Substitutions in an antibody Fv against a Desulfobacteraceae DnaJ domain-containing protein

Target, DnaJ domain-containing protein: MLKSYLVLGLSLDATDQEIRKKYLQLVKAYSPEKTPETFKEITTAYESIKDQRSRAETELFSALKNMETSETLKSLAAYIKVKRRNPGLQELLNAIN

Starting Fv, numbered sequentially along each chain: VH: QVQLQESGPGLVKPSETLSLTCTVSGFFVSSGNWHWVRQAPGKGLEWLGVIYSGGSTSYNTPFTSRLTISVDTSKNQFSLKLSSVTAADTAVYYCARDFGDYFDHWGQGTLVTVSS VL: EIVLTQSPDFQSVTPKEKVTITCRASQSVSLLLHWYQQKPDQSPKLLIKHASTLLSGIPSRFSGSGSGTDFTLTINSLEAEDAATYYCQQLIDEPVTFGQGTKLEIK

Structure prediction before any mutation:
Amino acid sequence: MLKSYLVLGLSLDATDQEIRKKYLQLVKAYSPEKTPETFKEITTAYESIKDQRSRAETELFSALKNMETSETLKSLAAYIKVKRRNPGLQELLNAIN
Amino acid sequence: QVQLQESGPGLVKPSETLSLTCTVSGFFVSSGNWHWVRQAPGKGLEWLGVIYSGGSTSYNTPFTSRLTISVDTSKNQFSLKLSSVTAADTAVYYCARDFGDYFDHWGQGTLVTVSS
Amino acid sequence: EIVLTQSPDFQSVTPKEKVTITCRASQSVSLLLHWYQQKPDQSPKLLIKHASTLLSGIPSRFSGSGSGTDFTLTINSLEAEDAATYYCQQLIDEPVTFGQGTKLEIK
């Protein structure tokens, strides 16, 4: 996890949009023909970050959906969605607990 | 599992606004990048635009004056509005999620016919 | 805008034969070229990402190759169920573009 962020030159609190922008910048700078090993490191790092973030978001959605639906739970889910636009994954997990 | 479902009127009159909604399940709409793609009968796929997880949008050049893509986080939905439609806007409309540089999930598509 | 040009536009093919579809980009897309299959009255389905990586559940008779501007989708032994329209796609630069499509029919 941390290694993938270091490979891309990103902070751990980078947004998905920042990660994508950096990925595309690096892919344009390092061609698979001229720099095959660096290109593979970049693409592997990006795929790893995307997979982990997507899996965490999917699991969180499923956990909240499986809880009893009440006004309190619906209000908490809306609050969590707003927090996730700004904070990283760890801050979101703290908001649930 | 992430699922996408388009909904909206199948018939729209010329000069009016085409309005469609994509309902997202299995993932927070606030956390993804969401696209609209259309396909005129017997033709290829045409990209319309995207709304990113941060709320910014990008529209294909022919549609910049007519297209609006927006998100409703309370309903876990994103929407398309295309103003001033003509018969040329008759197509199957798809919503899709990108996963960086490719589309990993598509809705089933909904046919919108523009006719008097 | 990156234009993707597929060849051929249409091909009628005998089962068990090898099919080759090409996609040429107007400028380099690196390895960020993806292939979709669309059967009649269905939404597109991702087959191959990043030029050559098969998605889970896609039959091994499908393969992809290429980088930069020239890409190929191959079906090594065509099955009847492979009758569909195939599209290449890029998103290295906006706007997102697709090839015009290649329709395969069974003889």
């Amino acid at each position: 996890m941390l290694k993938s962020y270091l490979v891309l030159g990103l902070s751990l609190d980078a947004t998905d949009q920042e990660i994508r922008k950096k990925y595309l910048q690096l892919v344009k700078a390092y061609s698979p023909e001229k720099t095959p090993e660096t290109f593979k490191e970049i693409t592997t790092a990006y795929e790893s970050i995307k997979d982990q973030r997507s899996r965490a978001e999917t699991e969180l959605f499923s956990a909240l959906k499986n809880m009893e639906t009440s006004e309190t739970l619906k209000s908490l889910a809306a609050y969590i969605k707003v927090k996730r636009r700004n904070p990283g994954l760890q801050e979101l997990l703290n908001a649930i607990n | 599992q992430v699922q996408l479902q388009e909904s909206g009127p199948g018939l729209v009159k010329p000069s009016e606004t085409l309005s469609l909604t994509c309902t997202v399940s299995g993932f927070f709409v606030s956390s993804g990048n969401w696209h609209w793609v259309r396909q005129a009968p017997g033709k290829g796929l045409e990209w319309l635009g995207v709304i990113y997880s941060g709320g910014s949008t990008s529209y294909n050049t022919p549609f910049t004056s007519r297209l609006t893509i927006s998100v409703d986080t309370s309903k876990n939905q994103f929407s398309l509005k295309l103003s001033s439609v003509t018969a040329a806007d008759t197509a199957v409309y798809y919503c899709a999620r990108d996963f960086g540089d490719y589309f990993d999930h598509w809705g089933q598509g909904t046919l919108v016919t523009v006719s008097s | 805008e990156i234009v993707l040009t597929q060849s051929p536009d249409f091909q009628s093919v005998t089962p068990k034969e090898k099919v080759t579809i090409t996609c040429r980009a107007s400028q380099s897309v690196s390895l960020l070229l993806h292939w979709y299959q669309q059967k009649p009255d269905q939404s597109p389905k991702l087959l191959i990402k990043h030029a050559s990586t098969l998605l889970s559940g896609i039959p091994s008779r499908f393969s992809g190759s290429g980088s930069g501007t020239d890409f190929t989708l191959t079906i090594n032994s065509l099955e009847a169920e492979d009758a569909a329209t195939y599209y290449c796609q890029q998103l290295i630069d906006e706007p997102v573009t697709f090839g015009q499509g290649t329709k395969l029919e069974i003889k």

All structures and outcomes here are computed predictions, and real binding may differ.

Step 1 made heavy-chain F27W and G100A. Phe27 had rested against target Ser54 and Glu57, and the Gly100 backbone had hydrogen-bonded to target Arg20. Computed binding went down sharply, and the starting Fv remained the working design. The variant could not be placed reliably; one or both sites may lack room for a larger residue.

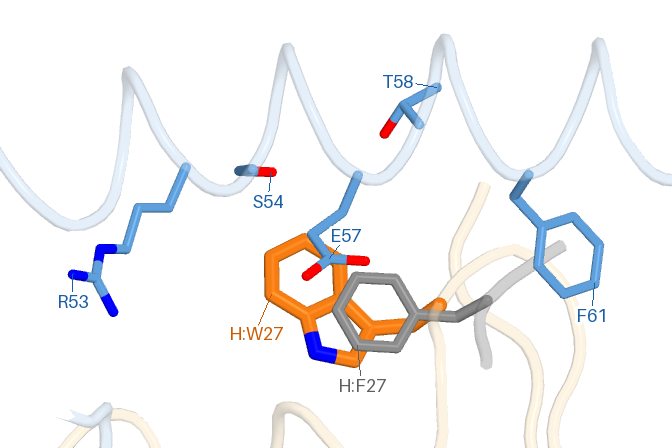
Heavy-chain F27W near target Ser54 and Glu57, with the old side chain gray, the new one orange and target residues blue. The close-ups each come from a single predicted structure, whose polar contacts are dashed; some don't hold up in repeat predictions, and the text doesn't count them.

Step 2 introduced light-chain S30T and L31M in CDR-L1. Ser30 had grazed target Val27, Pro32 and Phe39, while Leu31 lay against the latter two. The variant was predicted to bind more tightly and became the working design. Both new residues contacted Pro32 and Phe39, suggesting better coverage of this hydrophobic patch. Light-chain Gly68 gained a backbone hydrogen bond to target Glu33, although light-chain Leu32 lost Val27.

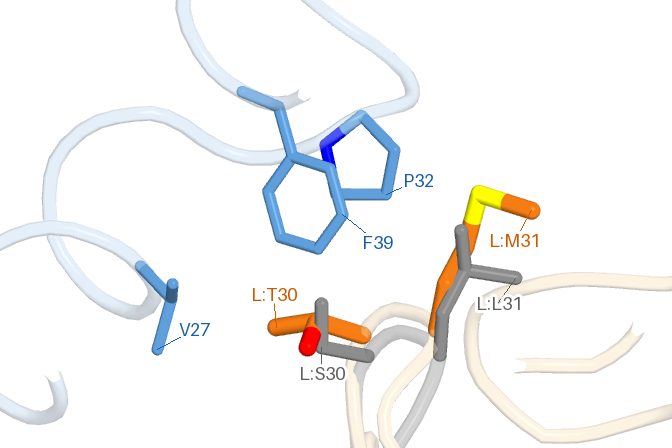
Light-chain S30T and L31M beside target Val27, Pro32 and Phe39.

Step 3 combined heavy-chain F99D with light-chain K49E. Phe99, in CDR-H3, had contacted target Lys50 and Ser54, and framework Lys49 had formed a salt bridge with target Glu47. Computed binding fell steeply, and both substitutions were dropped. No reliable complex emerged. Lost aromatic packing and repulsion from Glu47 were both plausible causes.

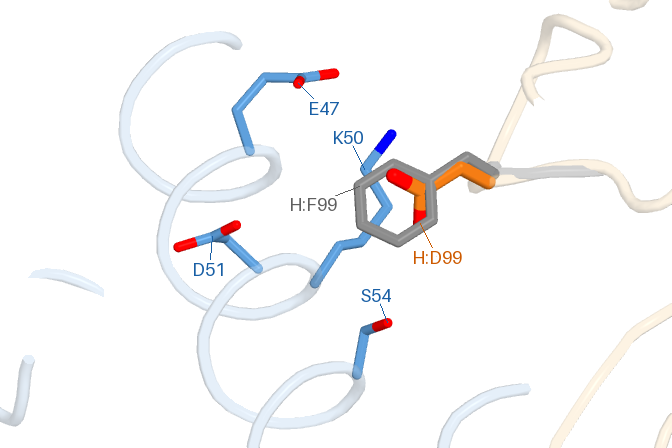
Heavy-chain F99D, overlaid on the earlier pose, near target Lys50, Asp51 and Ser54.

In step 4, heavy-chain F99I and D101T replaced the same ring and an aspartate that had bonded to target Tyr23 and Lys50 while near the like-charged Glu47. This Fv was predicted to bind more weakly and was set aside. Ile99 touched target Lys50 and Asp51 but not Ser54, Thr101 made only glancing contacts, and heavy-chain Phe28 lost target Leu64. Any of these losses could have contributed.

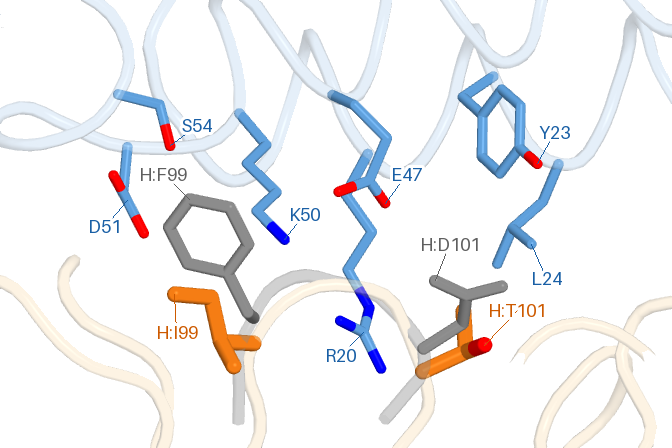
Heavy-chain F99I and D101T among target Tyr23, Glu47, Lys50 and Ser54.

Step 5 paired heavy-chain S53D with light-chain L32Y. Ser53 had brushed target Gln17, and Leu32 had leaned on target Tyr23. Computed binding went far down, so neither was kept. With no dependable placement, crowding by the larger Tyr32 was only a possible explanation.

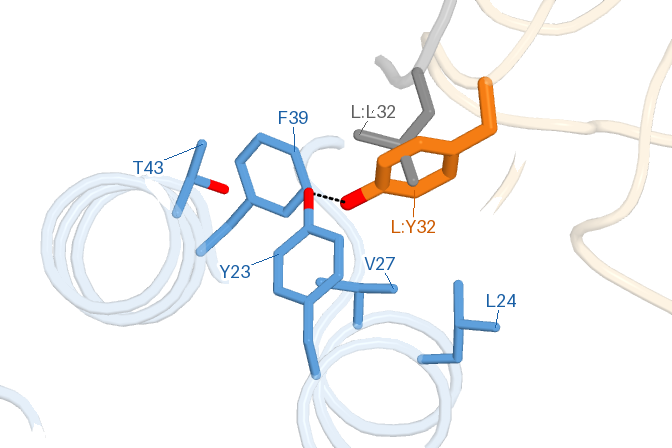
Light-chain L32Y near target Tyr23, Val27 and Phe39.

Step 6 made heavy-chain G26V and S31F in CDR-H1. Gly26 had skimmed target Thr58 and Phe61, and Ser31 had hydrogen-bonded to target Glu57. Weaker binding was predicted, and the pair was discarded. Val26 remained peripheral, while Phe31 contacted target Glu57 and Leu92 without the hydrogen bond. Heavy-chain Phe27 also lost target Ser54. These losses apparently outweighed a new salt bridge from heavy-chain Arg97 to Glu57.

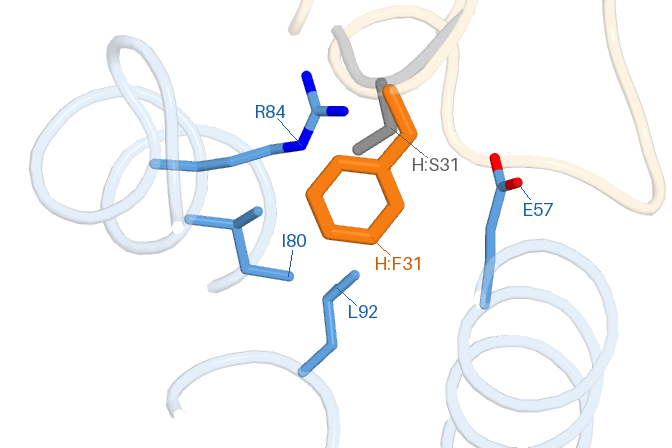
Heavy-chain S31F near target Glu57 and Leu92, with the old binder overlaid on the new pose.

Heavy-chain D101S and Y102Q followed in step 7. Asp101 had bonded to target Tyr23 and Lys50, and Tyr102 had lain against target Glu47 and hydrogen-bonded to it. Computed binding went down, leaving the working design unchanged. Ser101 scarcely reached target Arg20, Gln102 only grazed Glu47, and light-chain Thr30 lost target Phe39. The smaller residues probably gave up interactions without replacing them.

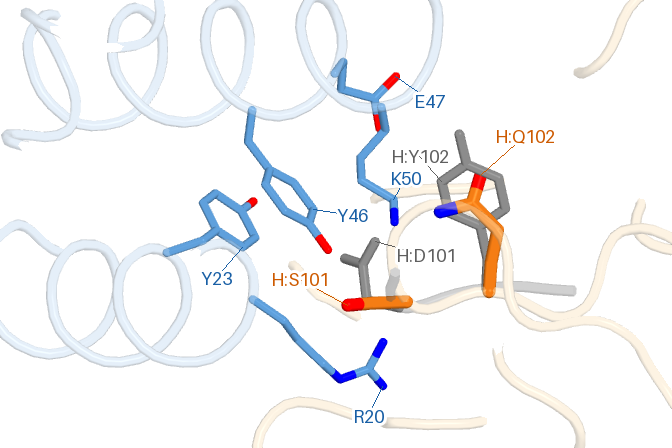
Heavy-chain D101S and Y102Q near target Tyr23, Glu47 and Lys50.

Step 8 joined heavy-chain G26V, at the edge of target Thr58 and Phe61, with light-chain K49D, at the salt bridge to target Glu47. The variant was predicted to bind far more weakly and was dropped. Its placement was uncertain. As in step 3, an acid facing Glu47 was a likely cause, though never tested alone.

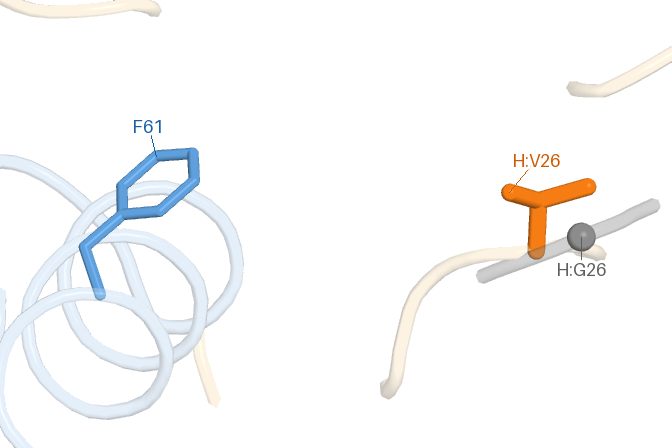
Heavy-chain G26V beside target Phe61.

Step 9 introduced heavy-chain R97S and light-chain T30G. Arg97 had lightly touched target Ser54, and Thr30 had covered target Pro32 and Phe39. A large drop in computed binding ruled the pair out. No trustworthy complex was obtained; glycine may have left the patch uncovered, or Arg97 may have supported the shape of CDR-H3.

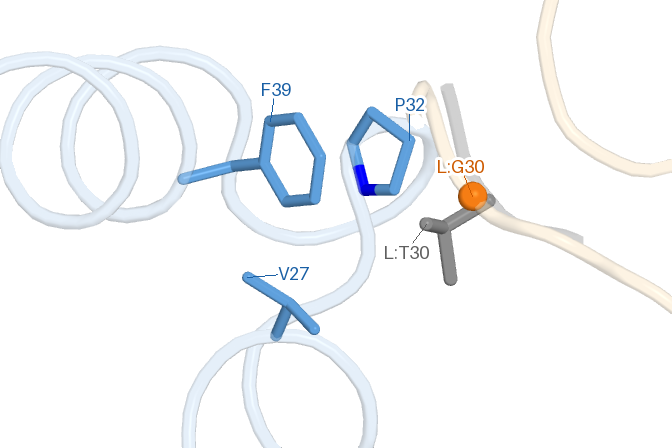
Light-chain T30G, overlaid on the earlier pose, near target Pro32 and Phe39.

In step 10, heavy-chain S31G and F99Y altered the serine bonded to target Glu57 and the ring against target Lys50 and Ser54. Computed binding was essentially unchanged, and the working design was retained. Gly31 lost the hydrogen bond, whereas Tyr99 preserved the ring contacts and added hydrogen bonds to target Asp51 and the Lys50 backbone. Gain and loss may have cancelled.

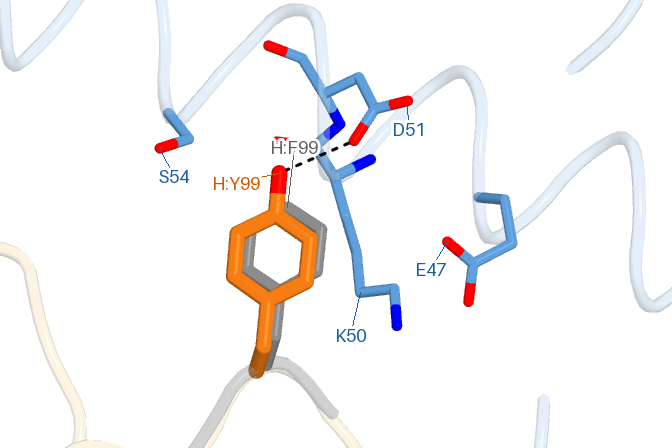
Heavy-chain F99Y beside target Lys50, Asp51 and Ser54.

Step 11 combined heavy-chain Y52N in CDR-H2 with light-chain S52D in CDR-L2. Tyr52 had brushed target Gln17 and Arg20, while Ser52 had no persistent target contact. Computed binding went up, and both entered the working design. Asn52 only grazed Gln17 and Asp52 found no steady partner, so the contacts did not explain the gain.

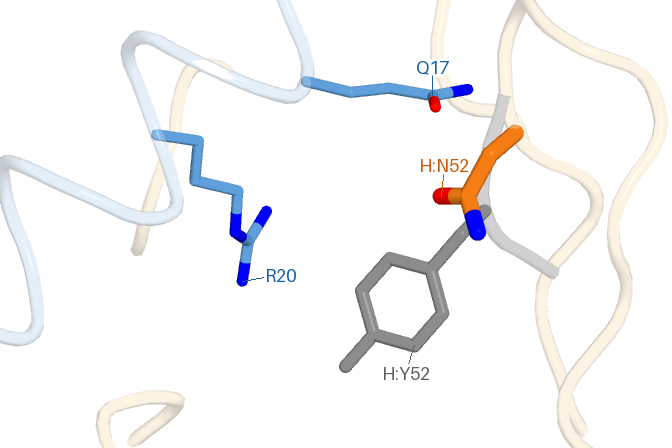
Heavy-chain Y52N near target Gln17 and Arg20.

Step 12 made heavy-chain F99R and Y102K. Phe99 had lain across target Lys50, Asp51 and Ser54, and Tyr102 had bonded to target Glu47. Much weaker binding was predicted, and neither was kept. Arg99 and Lys102 formed salt bridges with Asp51 and Glu47, respectively, but both approached Lys50, and Arg99 also neared target Arg53. The Fv shifted, and heavy-chain Phe27 and Phe28 lost contacts. Repulsion and lost packing probably outweighed the bridges.

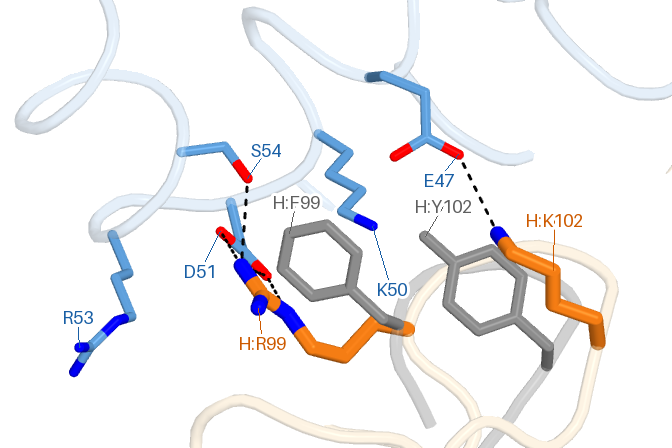
Heavy-chain F99R and Y102K among target Glu47, Lys50, Asp51 and Arg53.

Step 13 paired heavy-chain D101T with light-chain L91Y in CDR-L3. Asp101 now sat near target Glu47 without its earlier bonds, and Leu91 touched target Arg20. This Fv was predicted to bind more tightly and became the working design. Tyr91 kept the Arg20 contact and added a backbone hydrogen bond to it, Thr101 skimmed target Arg20 and Leu24, and light-chain His50 gained target Thr43. The new contacts and relief of charge repulsion may both have helped, although D101T had accompanied a decline in step 4.

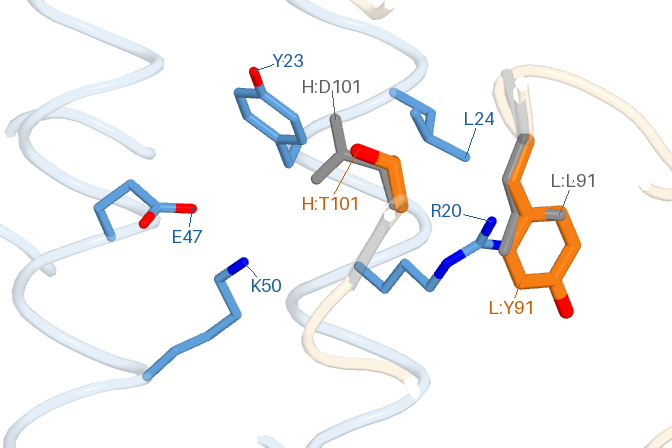
Heavy-chain D101T and light-chain L91Y near target Arg20, Leu24 and Glu47.

Step 14 enlarged two heavy-chain rings with F28Y and F99W. Phe28 had contacted target Leu60, Phe61 and Leu64, and Phe99 had contacted target Lys50, Asp51 and Ser54. Computed binding went down, and the pair was discarded. Tyr28 lost Leu60, and Trp99 lost the backbone hydrogen bond to Lys50. A hydroxyl may suit the hydrophobic patch poorly, or tryptophan may have displaced the loop.

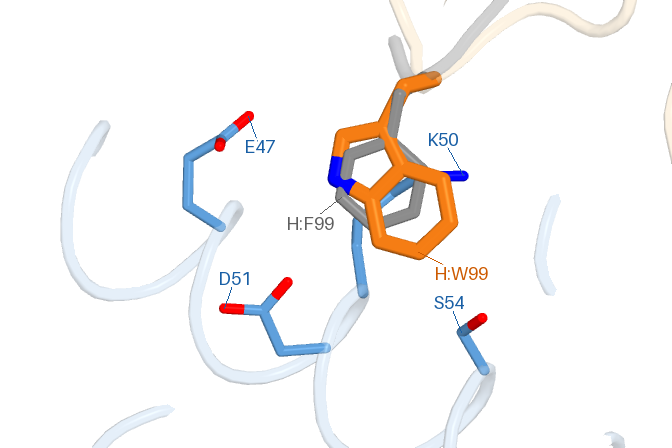
Heavy-chain F99W beside target Lys50, Asp51 and Ser54.

Step 15 introduced heavy-chain T101Y and light-chain M31F. Thr101 had grazed target Arg20 and Leu24, and Met31 had covered target Pro32 and Phe39. Predicted to bind far more weakly, the variant was not retained. Tyr101 engaged target Arg20, Tyr23 and Leu24, and Phe31 added target Pro36. Despite further gains elsewhere, heavy-chain Gly100 lost its bond to Arg20, heavy-chain Ser31 its packing against target Glu57, and light-chain Leu32 its contact with Tyr23. The added bulk probably disturbed the existing fit.

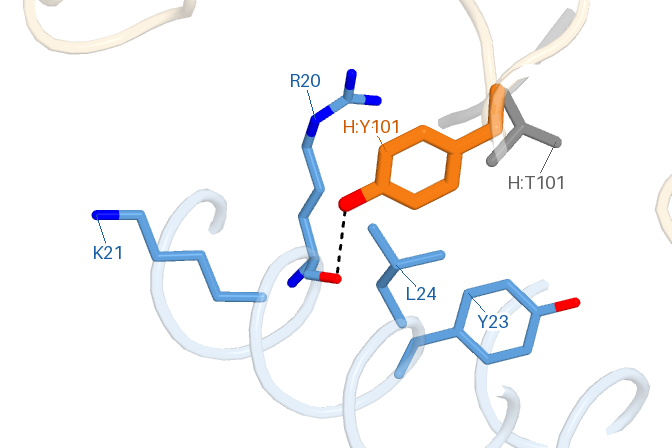
Heavy-chain T101Y near target Arg20, Tyr23 and Leu24.

The best design came from step 13 and was predicted to bind far more tightly than the start. It carried heavy-chain Y52N and D101T and light-chain S30T, L31M, S52D and L91Y.

Final Fv: VH: QVQLQESGPGLVKPSETLSLTCTVSGFFVSSGNWHWVRQAPGKGLEWLGVINSGGSTSYNTPFTSRLTISVDTSKNQFSLKLSSVTAADTAVYYCARDFGTYFDHWGQGTLVTVSS VL: EIVLTQSPDFQSVTPKEKVTITCRASQSVTMLLHWYQQKPDQSPKLLIKHADTLLSGIPSRFSGSGSGTDFTLTINSLEAEDAATYYCQQYIDEPVTFGQGTKLEIK

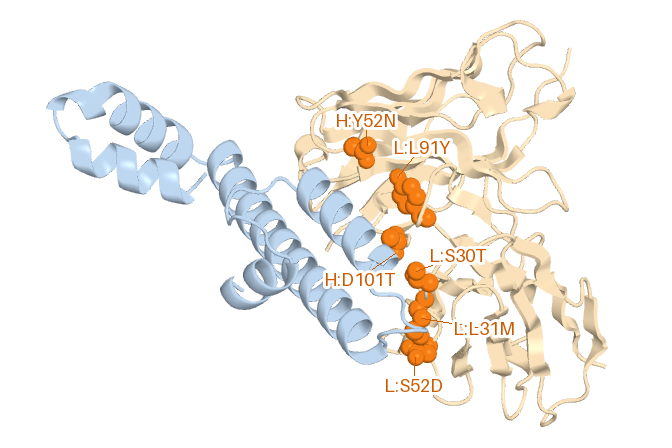
The final complex, with the target pale blue, the binder pale orange and the changed side chains as orange spheres.

Overall, the predictions favored covering two hydrophobic patches: target Leu60, Phe61 and Leu64 with heavy-chain Phe28, and target Pro32 and Phe39 with medium-sized light-chain Thr30 and Met31. Along the target's charged Glu47 to Glu57 stretch, they favored heavy-chain Phe27, Ser31, Tyr102 and phenylalanine or possibly tyrosine at 99, with light-chain Lys49 supplying a positive charge. Target Arg20 was held by backbone hydrogen bonds from heavy-chain Gly100 and light-chain Tyr91, with a small neutral residue nearby at heavy-chain 101. Although paired substitutions left individual effects uncertain, the predictions disfavored acids at light-chain 49, charges in place of the CDR-H3 rings, and extra bulk at heavy-chain 27, 100 and 101 or light-chain 31 and 32.